# Tuning a helical minibinder against a MerR family regulator

The target is a MerR family transcriptional regulator from Bacillota, possibly a single domain of it: MERDAAGRRRYTEKDVSWIQFIKRLKQTGMPIKQIKAYAALRYEGDATLLQRLHLLESHRLGVLEEKEKWETNLNKLEEKIQVYKDLIVNTGHPANSLR

The starting design is a minibinder of 78 residues: HEEELFELFLEAFKRMEITILPQVDPNTGPEEVEELKRTLEIAMDIIIEEIEDPEDREKIRELYREILKKIDELAKEN

A model of the two together, with the target as the first chain:
Amino acid sequence: MERDAAGRRRYTEKDVSWIQFIKRLKQTGMPIKQIKAYAALRYEGDATLLQRLHLLESHRLGVLEEKEKWETNLNKLEEKIQVYKDLIVNTGHPANSLR
Amino acid sequence: HEEELFELFLEAFKRMEITILPQVDPNTGPEEVEELKRTLEIAMDIIIEEIEDPEDREKIRELYREILKKIDELAKEN
Repeated sequence: MERDAAGRRRYTEKDVSWIQFIKRLKQTGMPIKQIKAYAALRYEGDATLLQRLHLLESHRLGVLEEKEKWETNLNKLEEKIQVYKDLIVNTGHPANSLR
Repeated sequence: HEEELFELFLEAFKRMEITILPQVDPNTGPEEVEELKRTLEIAMDIIIEEIEDPEDREKIRELYREILKKIDELAKEN
């Protein structure tokens, strides 16, 4: 590991990046218990690289599934929005015809 | 689970202290000291956004202030 003034700043920025990564794992739906397991492995160092990779690969599959579901949901929402736009144009403002 | 989330971020923040404090001594320039403090503050802000419990948020802020005090003390020693 190389150390100098720039290297010391990189270690500090690396700590922020680690905290941000924990946040991303949480935001993408990794259960907190699994995030703790991943963090423990990371703190153990390079001996656990393969275990950490497998954890992230498994999580990636779940994230890709959620991405596909959201794409489908967005398409359905856009269809519904278009239905309302068409109704407003064809029947006028809702205040006159819908209660 | 919320307590587990707090402990997770607390551990990460404490490890950041371990990284920062050895970088500070009387020869560390004022601009470098301020950069380290700014980096610490950014980390605190990220963590606090993820924590809902006001008491846990305050514990993170207290640790932040304690680290700032240690930075200032180390920067003044000769």

The site lies on the target's helices. A hydrophobic stretch formed by V16, I19, I22, I32 and I35 is bordered by K23, K26, K36 and Y43, and ends in a polar patch that includes R8, T12, E13 and D15. The binder covers it with two helices, helix 1 supplying contacts from L5 to Q23 and helix 2 from E35 to E50.

All structures and binding effects here are computed, not measured, and may be mistaken. Each trial makes two substitutions in the binder and is compared with the parent sequence, meaning the best design so far.

## The lysine border and the polar patch

Trial 1 is M16L+E50M. On helix 1, M16 rests against the target's D15, while E50 on helix 2 forms salt bridges with its K23 and K26. Predicted affinity stays about level, and the parent sequence is kept. L16 adds a contact with target V16, and M50 lies along K23, K26 and Q27. Lysine has a long hydrocarbon stem, so nonpolar packing may make up for the lost charge pairs.

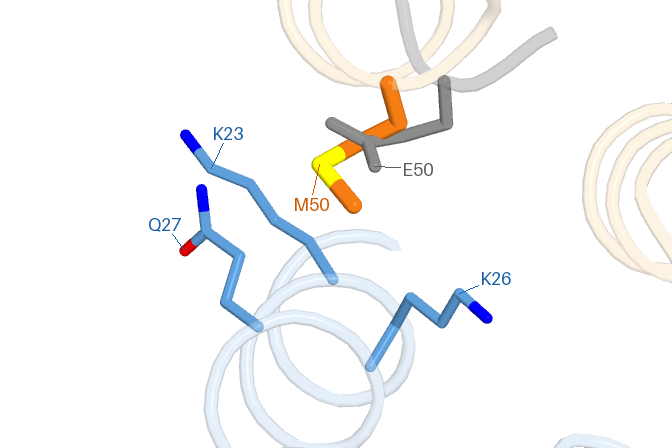
E50M beside target K23, K26 and Q27, with the old side chain in gray, the new one in orange and target residues in blue. In every panel, a dashed line is a polar contact in that particular model; the text goes by what most predictions agree on, which may be fewer bonds.

Trial 2, M16L+Q23I, repeats the change beside target D15 and replaces Q23, which hydrogen-bonds to the target's T12 and to the backbone of its R8. The variant comes out behind in the prediction. L16 touches target T12, D15 and V16, and I23 still meets R8, but a hydrocarbon side chain cannot make glutamine's hydrogen bonds. That loss, the rigid shape of isoleucine, or both may contribute.

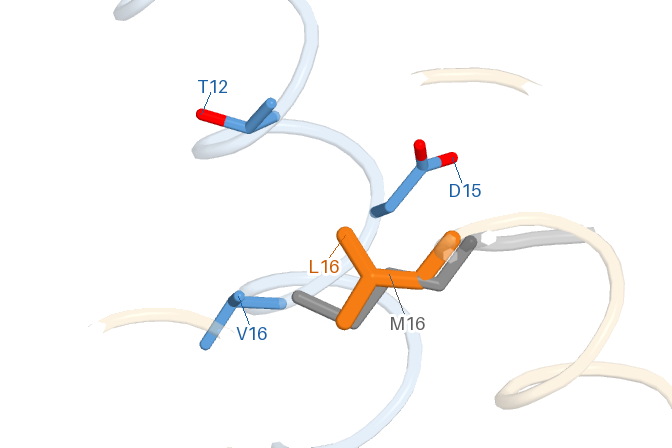
M16L with target T12, D15 and V16.

Trial 3 alters helix 2 with E35L+A43V. E35 sits near the like-charged E13 of the target, and A43 only grazes its V16 and I19. The modelled interaction gets weaker. The like-charge pairing is gone and V43 presses against V16 and I19, but the binder's F9 and A12 lose I19, and its E11 loses Y43. Extra bulk under one helix may lift the other away, so a local gain has to be weighed against the whole interface.

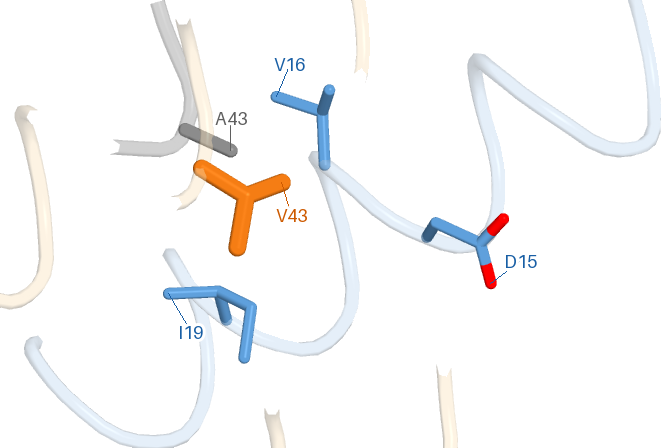
A43V with target D15, V16 and I19.

## Along helix 1

In trial 4, L8Y+E35D, the leucine being replaced nestles among the target's I22, I35 and K36, and the glutamate is again the one near E13. Predicted affinity falls sharply. No reliable bound arrangement emerges, so there are no new contacts to read. Aspartate preserves the charge at position 35, which makes the large, partly polar tyrosine in a hydrophobic pocket the likelier cause.

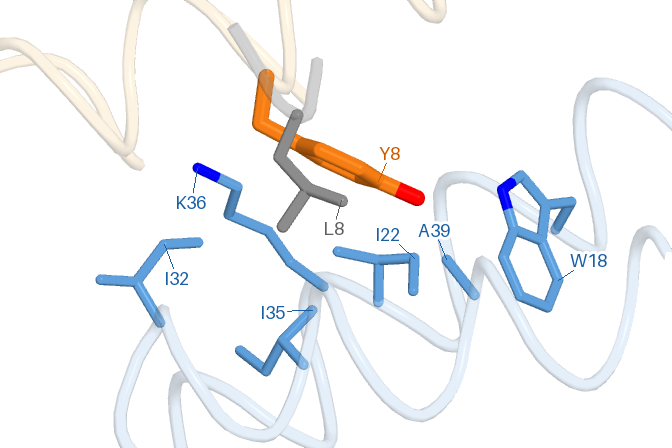
L8Y among target W18, I22, I32, I35, K36 and A39.

Trial 5 is T19N+E77S. T19 touches the target's Y11 and hydrogen-bonds to its D15, whereas E77 lies in a loop with no lasting target contact. The variant roughly ties with the parent sequence in silico and is not carried forward. N19 gives up Y11 but keeps the bond to D15, suggesting that either small hydrogen-bond donor can serve here.

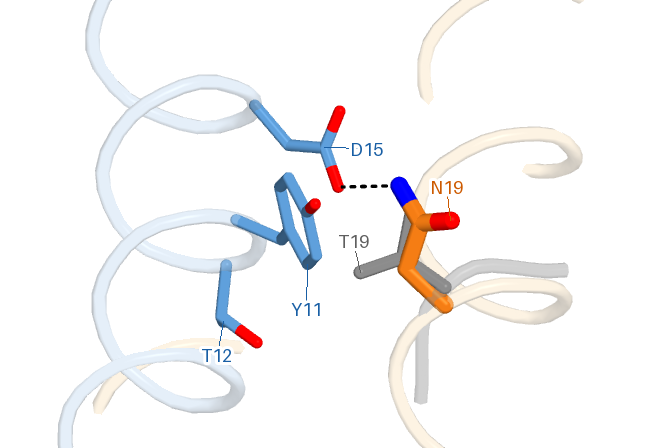
T19N with target Y11, T12 and D15.

Trial 6, M16L+Q23L, returns to the methionine beside target D15 and the glutamine bonded to R8 and T12. The modelled interaction is essentially unchanged, and the parent sequence stays. L16 touches target T12 and D15, and L23 leans on R8 without hydrogen bonds. Only position 23 distinguishes this variant from trial 2, so in this setting the bonds appear dispensable. Leucine may fit better than isoleucine because it branches farther from the backbone.

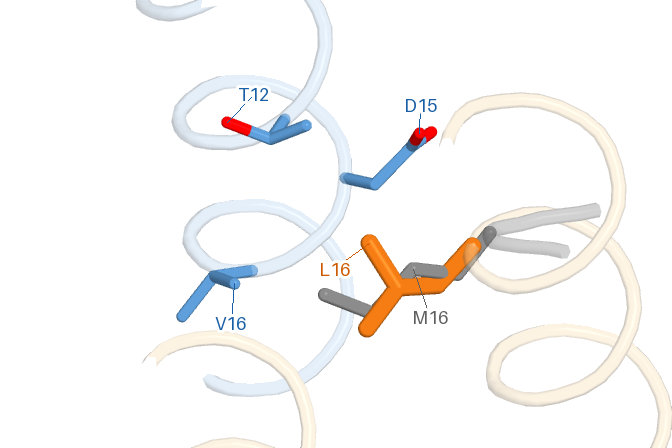
M16L alongside target T12, D15 and V16.

Trial 7 makes E4L+A12S. E4 brushes the target's I32 and K36, and A12 sits against its I19. This pair is far inferior by the score. L4 now meets target K33 and K36, and S12 keeps I19 while hydrogen-bonding to W18, although the binder's E11 loses Y43. These contacts hardly explain so large a drop. Possible costs are removing an acid near lysines and burying a hydroxyl, which must shed its water to enter a nonpolar site.

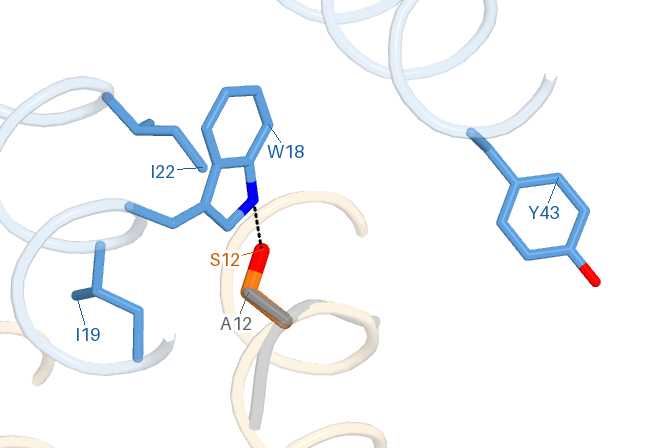
A12S with target W18, I19, I22 and Y43.

## The hydrophobic stretch and its rim

Trial 8 is I47F+E50Q, at the isoleucine that contacts target I19 and the glutamate paired with K23 and K26. It underperforms in silico. F47 finds no stable contact with the target, and Q50 touches K23 without a salt bridge. Since trial 1 tolerates an uncharged residue at position 50, a poor fit of the aromatic ring is a plausible cause, though glutamine may also pack less well than methionine.

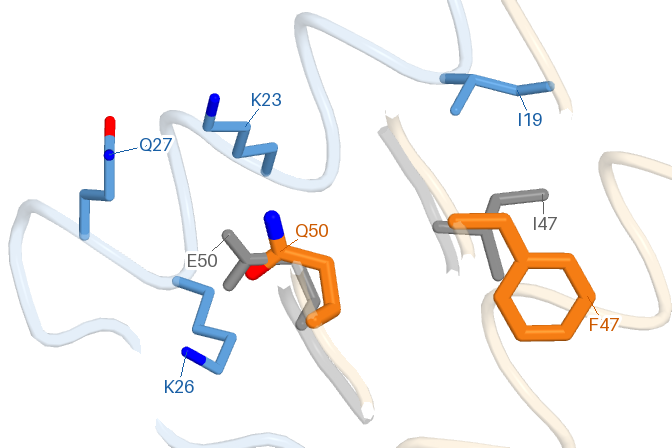
I47F+E50Q with target I19, K23, K26 and Q27.

Trial 9, L5A+E50S, shortens two side chains: L5, which lies against the target's K26 and I32, and E50, the partner of K23 and K26. Predicted affinity falls. Both replacements scarcely reach those residues, and the binder's F9 trades target I19 for K26. This rim seems to need side chains long enough to cover it, although the two effects cannot be separated.

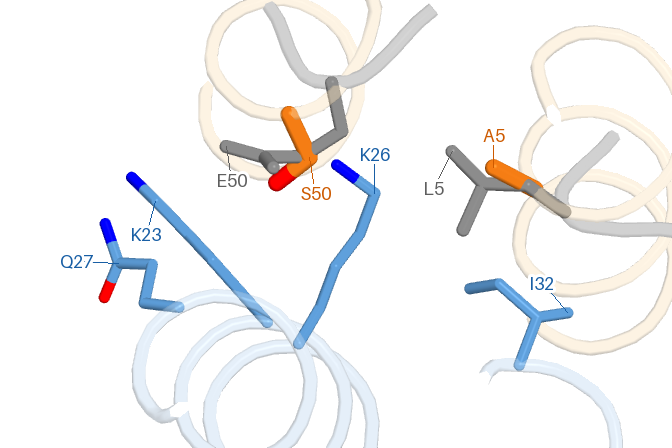
L5A+E50S with target K23, K26, Q27 and I32.

Trial 10 is L8F+E32L. L8 occupies the pocket of target I22, I35 and K36, while E32 on helix 2 only skims R8. The variant comes out far behind in the prediction. F8 extends its contacts to target I32 and A39, and L32 meets target A5. Meanwhile the binder's L5, F9 and E11 lose I32, I19 and Y43 respectively. Together with trial 4, this suggests that a ring at position 8 is too large and displaces its neighbors.

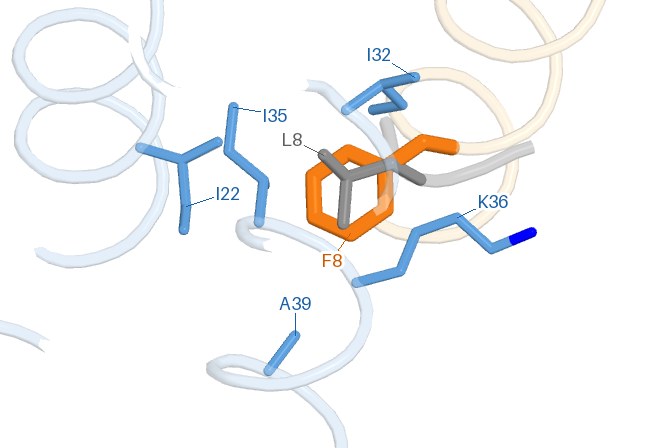
L8F among target I22, I32, I35, K36 and A39.

## Around the target's V16 and I19

Trial 11 combines M16L+T39Y. M16 contacts the target's D15, and T39 on helix 2 contacts its T12. Predicted affinity rises, and this variant becomes the parent sequence. L16 touches target D15 and V16, while Y39 spreads over T12, E13 and V16 and hydrogen-bonds to E13. Tyrosine suits such a boundary, offering a ring to the nonpolar surface and a hydroxyl to the acid. Earlier pairs containing M16L bring no gain, which points toward Y39, but the two may work together around V16.

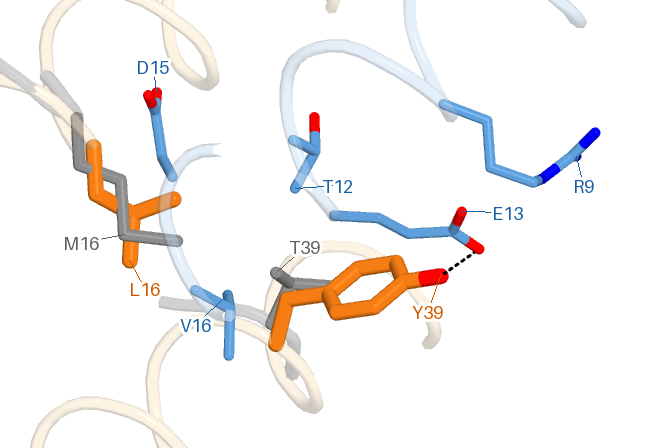
M16L+T39Y with target R9, T12, E13, D15 and V16.

Trial 12 adds I47Q+E49W to the new parent sequence. I47 rests on the target's I19, and E49 forms a salt bridge with its K23. The modelled interaction gets much weaker, and the binder cannot be placed with confidence. A polar amide facing I19 and a bulky, uncharged ring beside K23 could each be responsible.

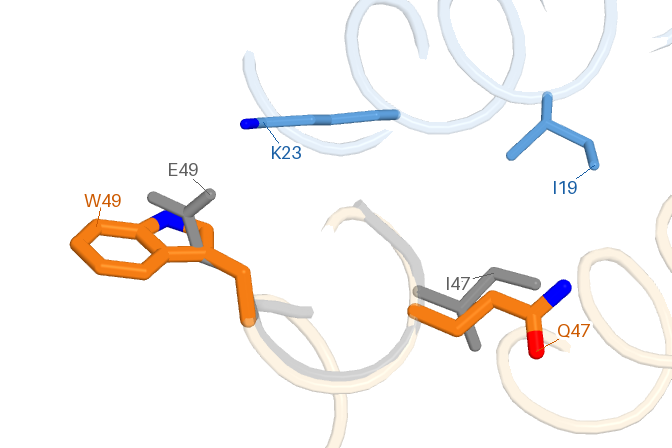
I47Q+E49W laid onto the parent sequence's pose, with target I19 and K23.

Trial 13 is R15I+L16E. R15 lies against the target's Y43, and L16 against its D15 and V16. By the score, the variant is greatly inferior. Its position on the target is uncertain, leaving only chemistry as a guide: E16 would put a negative charge beside D15, and the shorter I15 might not reach Y43.

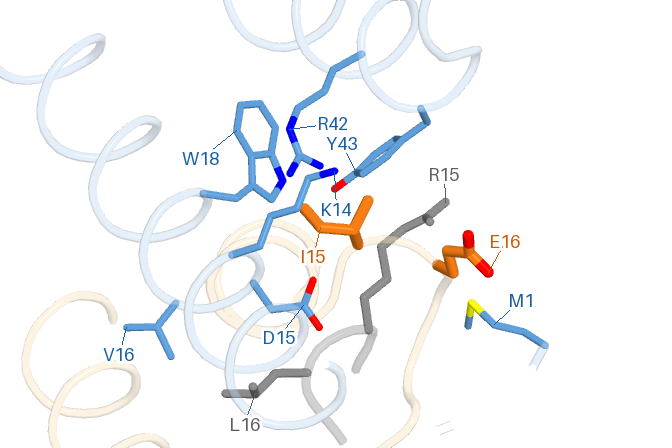
R15I+L16E laid onto the parent sequence's pose, with target residues including D15, V16, W18 and Y43.

## The two ends of helix 1

Trial 14 makes T19Y+E32Q. T19 now touches the target's Y11 and T12 and hydrogen-bonds to D15, while E32 has only a glancing contact with R8. Predicted affinity drops steeply. Y19 lies against Y11 and D15 but loses T12 and the hydrogen bond. Q32 makes no lasting contact, and the binder's E11 leaves target Y43. Given the tolerance for asparagine in trial 5, tyrosine is probably too long to present its hydroxyl to D15, though the lost charge at position 32 may also matter.

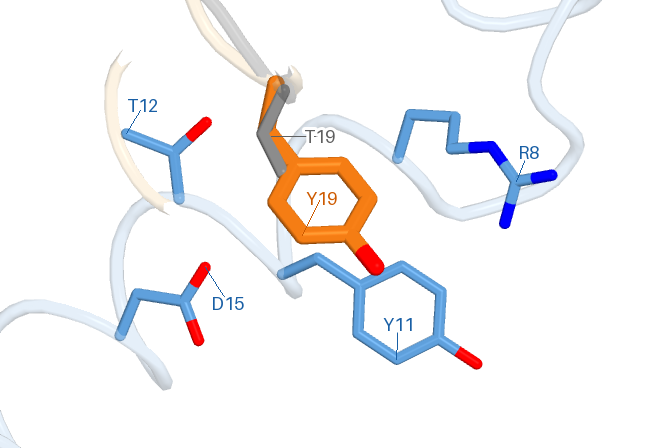
T19Y with target R8, Y11, T12 and D15.

Trial 15 is E11K+Q23G. E11 contacts the target's Y43, and Q23 touches its R8 and hydrogen-bonds to T12. The pair underperforms heavily in silico and yields no trustworthy complex. Glycine removes the packing that even leucine preserves at position 23, and it tends to destabilize helices. Reversing the charge at position 11 may also be costly against a site rich in basic residues.

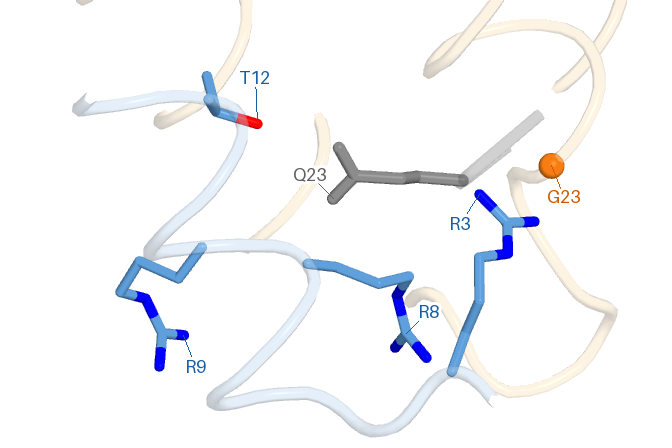
Q23G laid onto the parent sequence's pose, with target R3, R8, R9 and T12.

Trial 16 is H1S+L8V. H1, in the loop before helix 1, grazes the target's I32, and in this parent sequence L8 contacts I22 and I35. The variant comes out ahead in the prediction, and both substitutions are kept. S1 remains marginal, V8 touches target I22 and K36, and the binder's E50 gains packing against K26. A smaller residue at position 8 may let the helices settle more comfortably, consistent with the results for tyrosine and phenylalanine, although a contribution from H1S cannot be excluded.

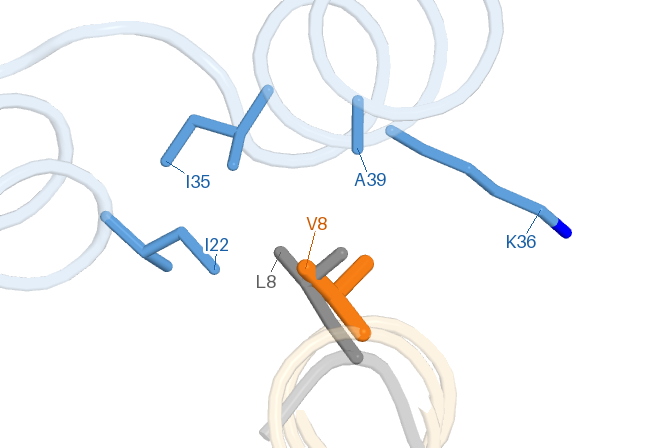
L8V among target I22, I35, K36 and A39.

## The whole interface

The best design carries H1S+L8V+M16L+T39Y, and its predicted affinity is far above that of the starting design. Its sequence is: SEEELFEVFLEAFKRLEITILPQVDPNTGPEEVEELKRYLEIAMDIIIEEIEDPEDREKIRELYREILKKIDELAKEN

The complex is modelled with confidence. It also shows three unchanged binder glutamates, E4, E32 and E35, forming salt bridges with the target's K36, R8 and R9 respectively.

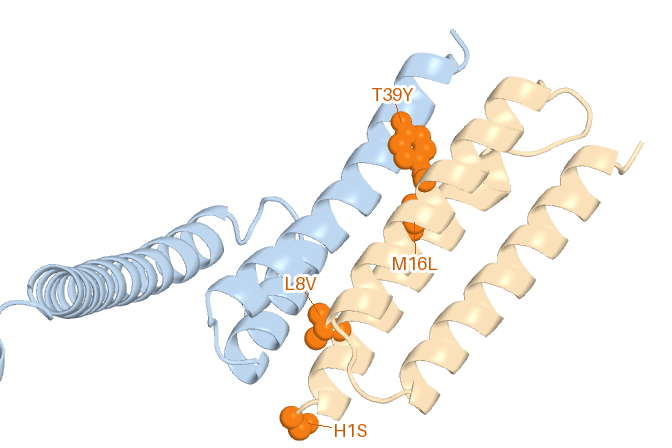
The final complex, with the target in pale blue, the binder in pale orange and side chains that differ from the start as orange spheres.

The predictions favor a closely fitted nonpolar center, in which the binder's L5, V8, F9, A12, I46 and I47 cover the target's I19, I22 and I32. Position 8 does best with a compact aliphatic side chain. Toward the polar patch, they favor leucine at 16 together with tyrosine at 39 around target V16, and a small hydrogen-bond donor at 19 for D15. At the edges, the binder's E11 and R15 cover target Y43, and its glutamates face the target's lysines and arginines. Reach may matter as much as polarity at positions 23 and 50, where leucine and methionine respectively are tolerated alongside M16L.

What to avoid is less certain, because every substitution is tested with a partner. The predictions disfavor variants with aromatic rings at 8, 19 or 47, added bulk at 43, polar residues at 12 or 47, an acid at 16, glycine or isoleucine at 23, or short side chains at 5 and 50. Overall, they favor side chains that fit their own part of the target while leaving their neighbors' contacts in place.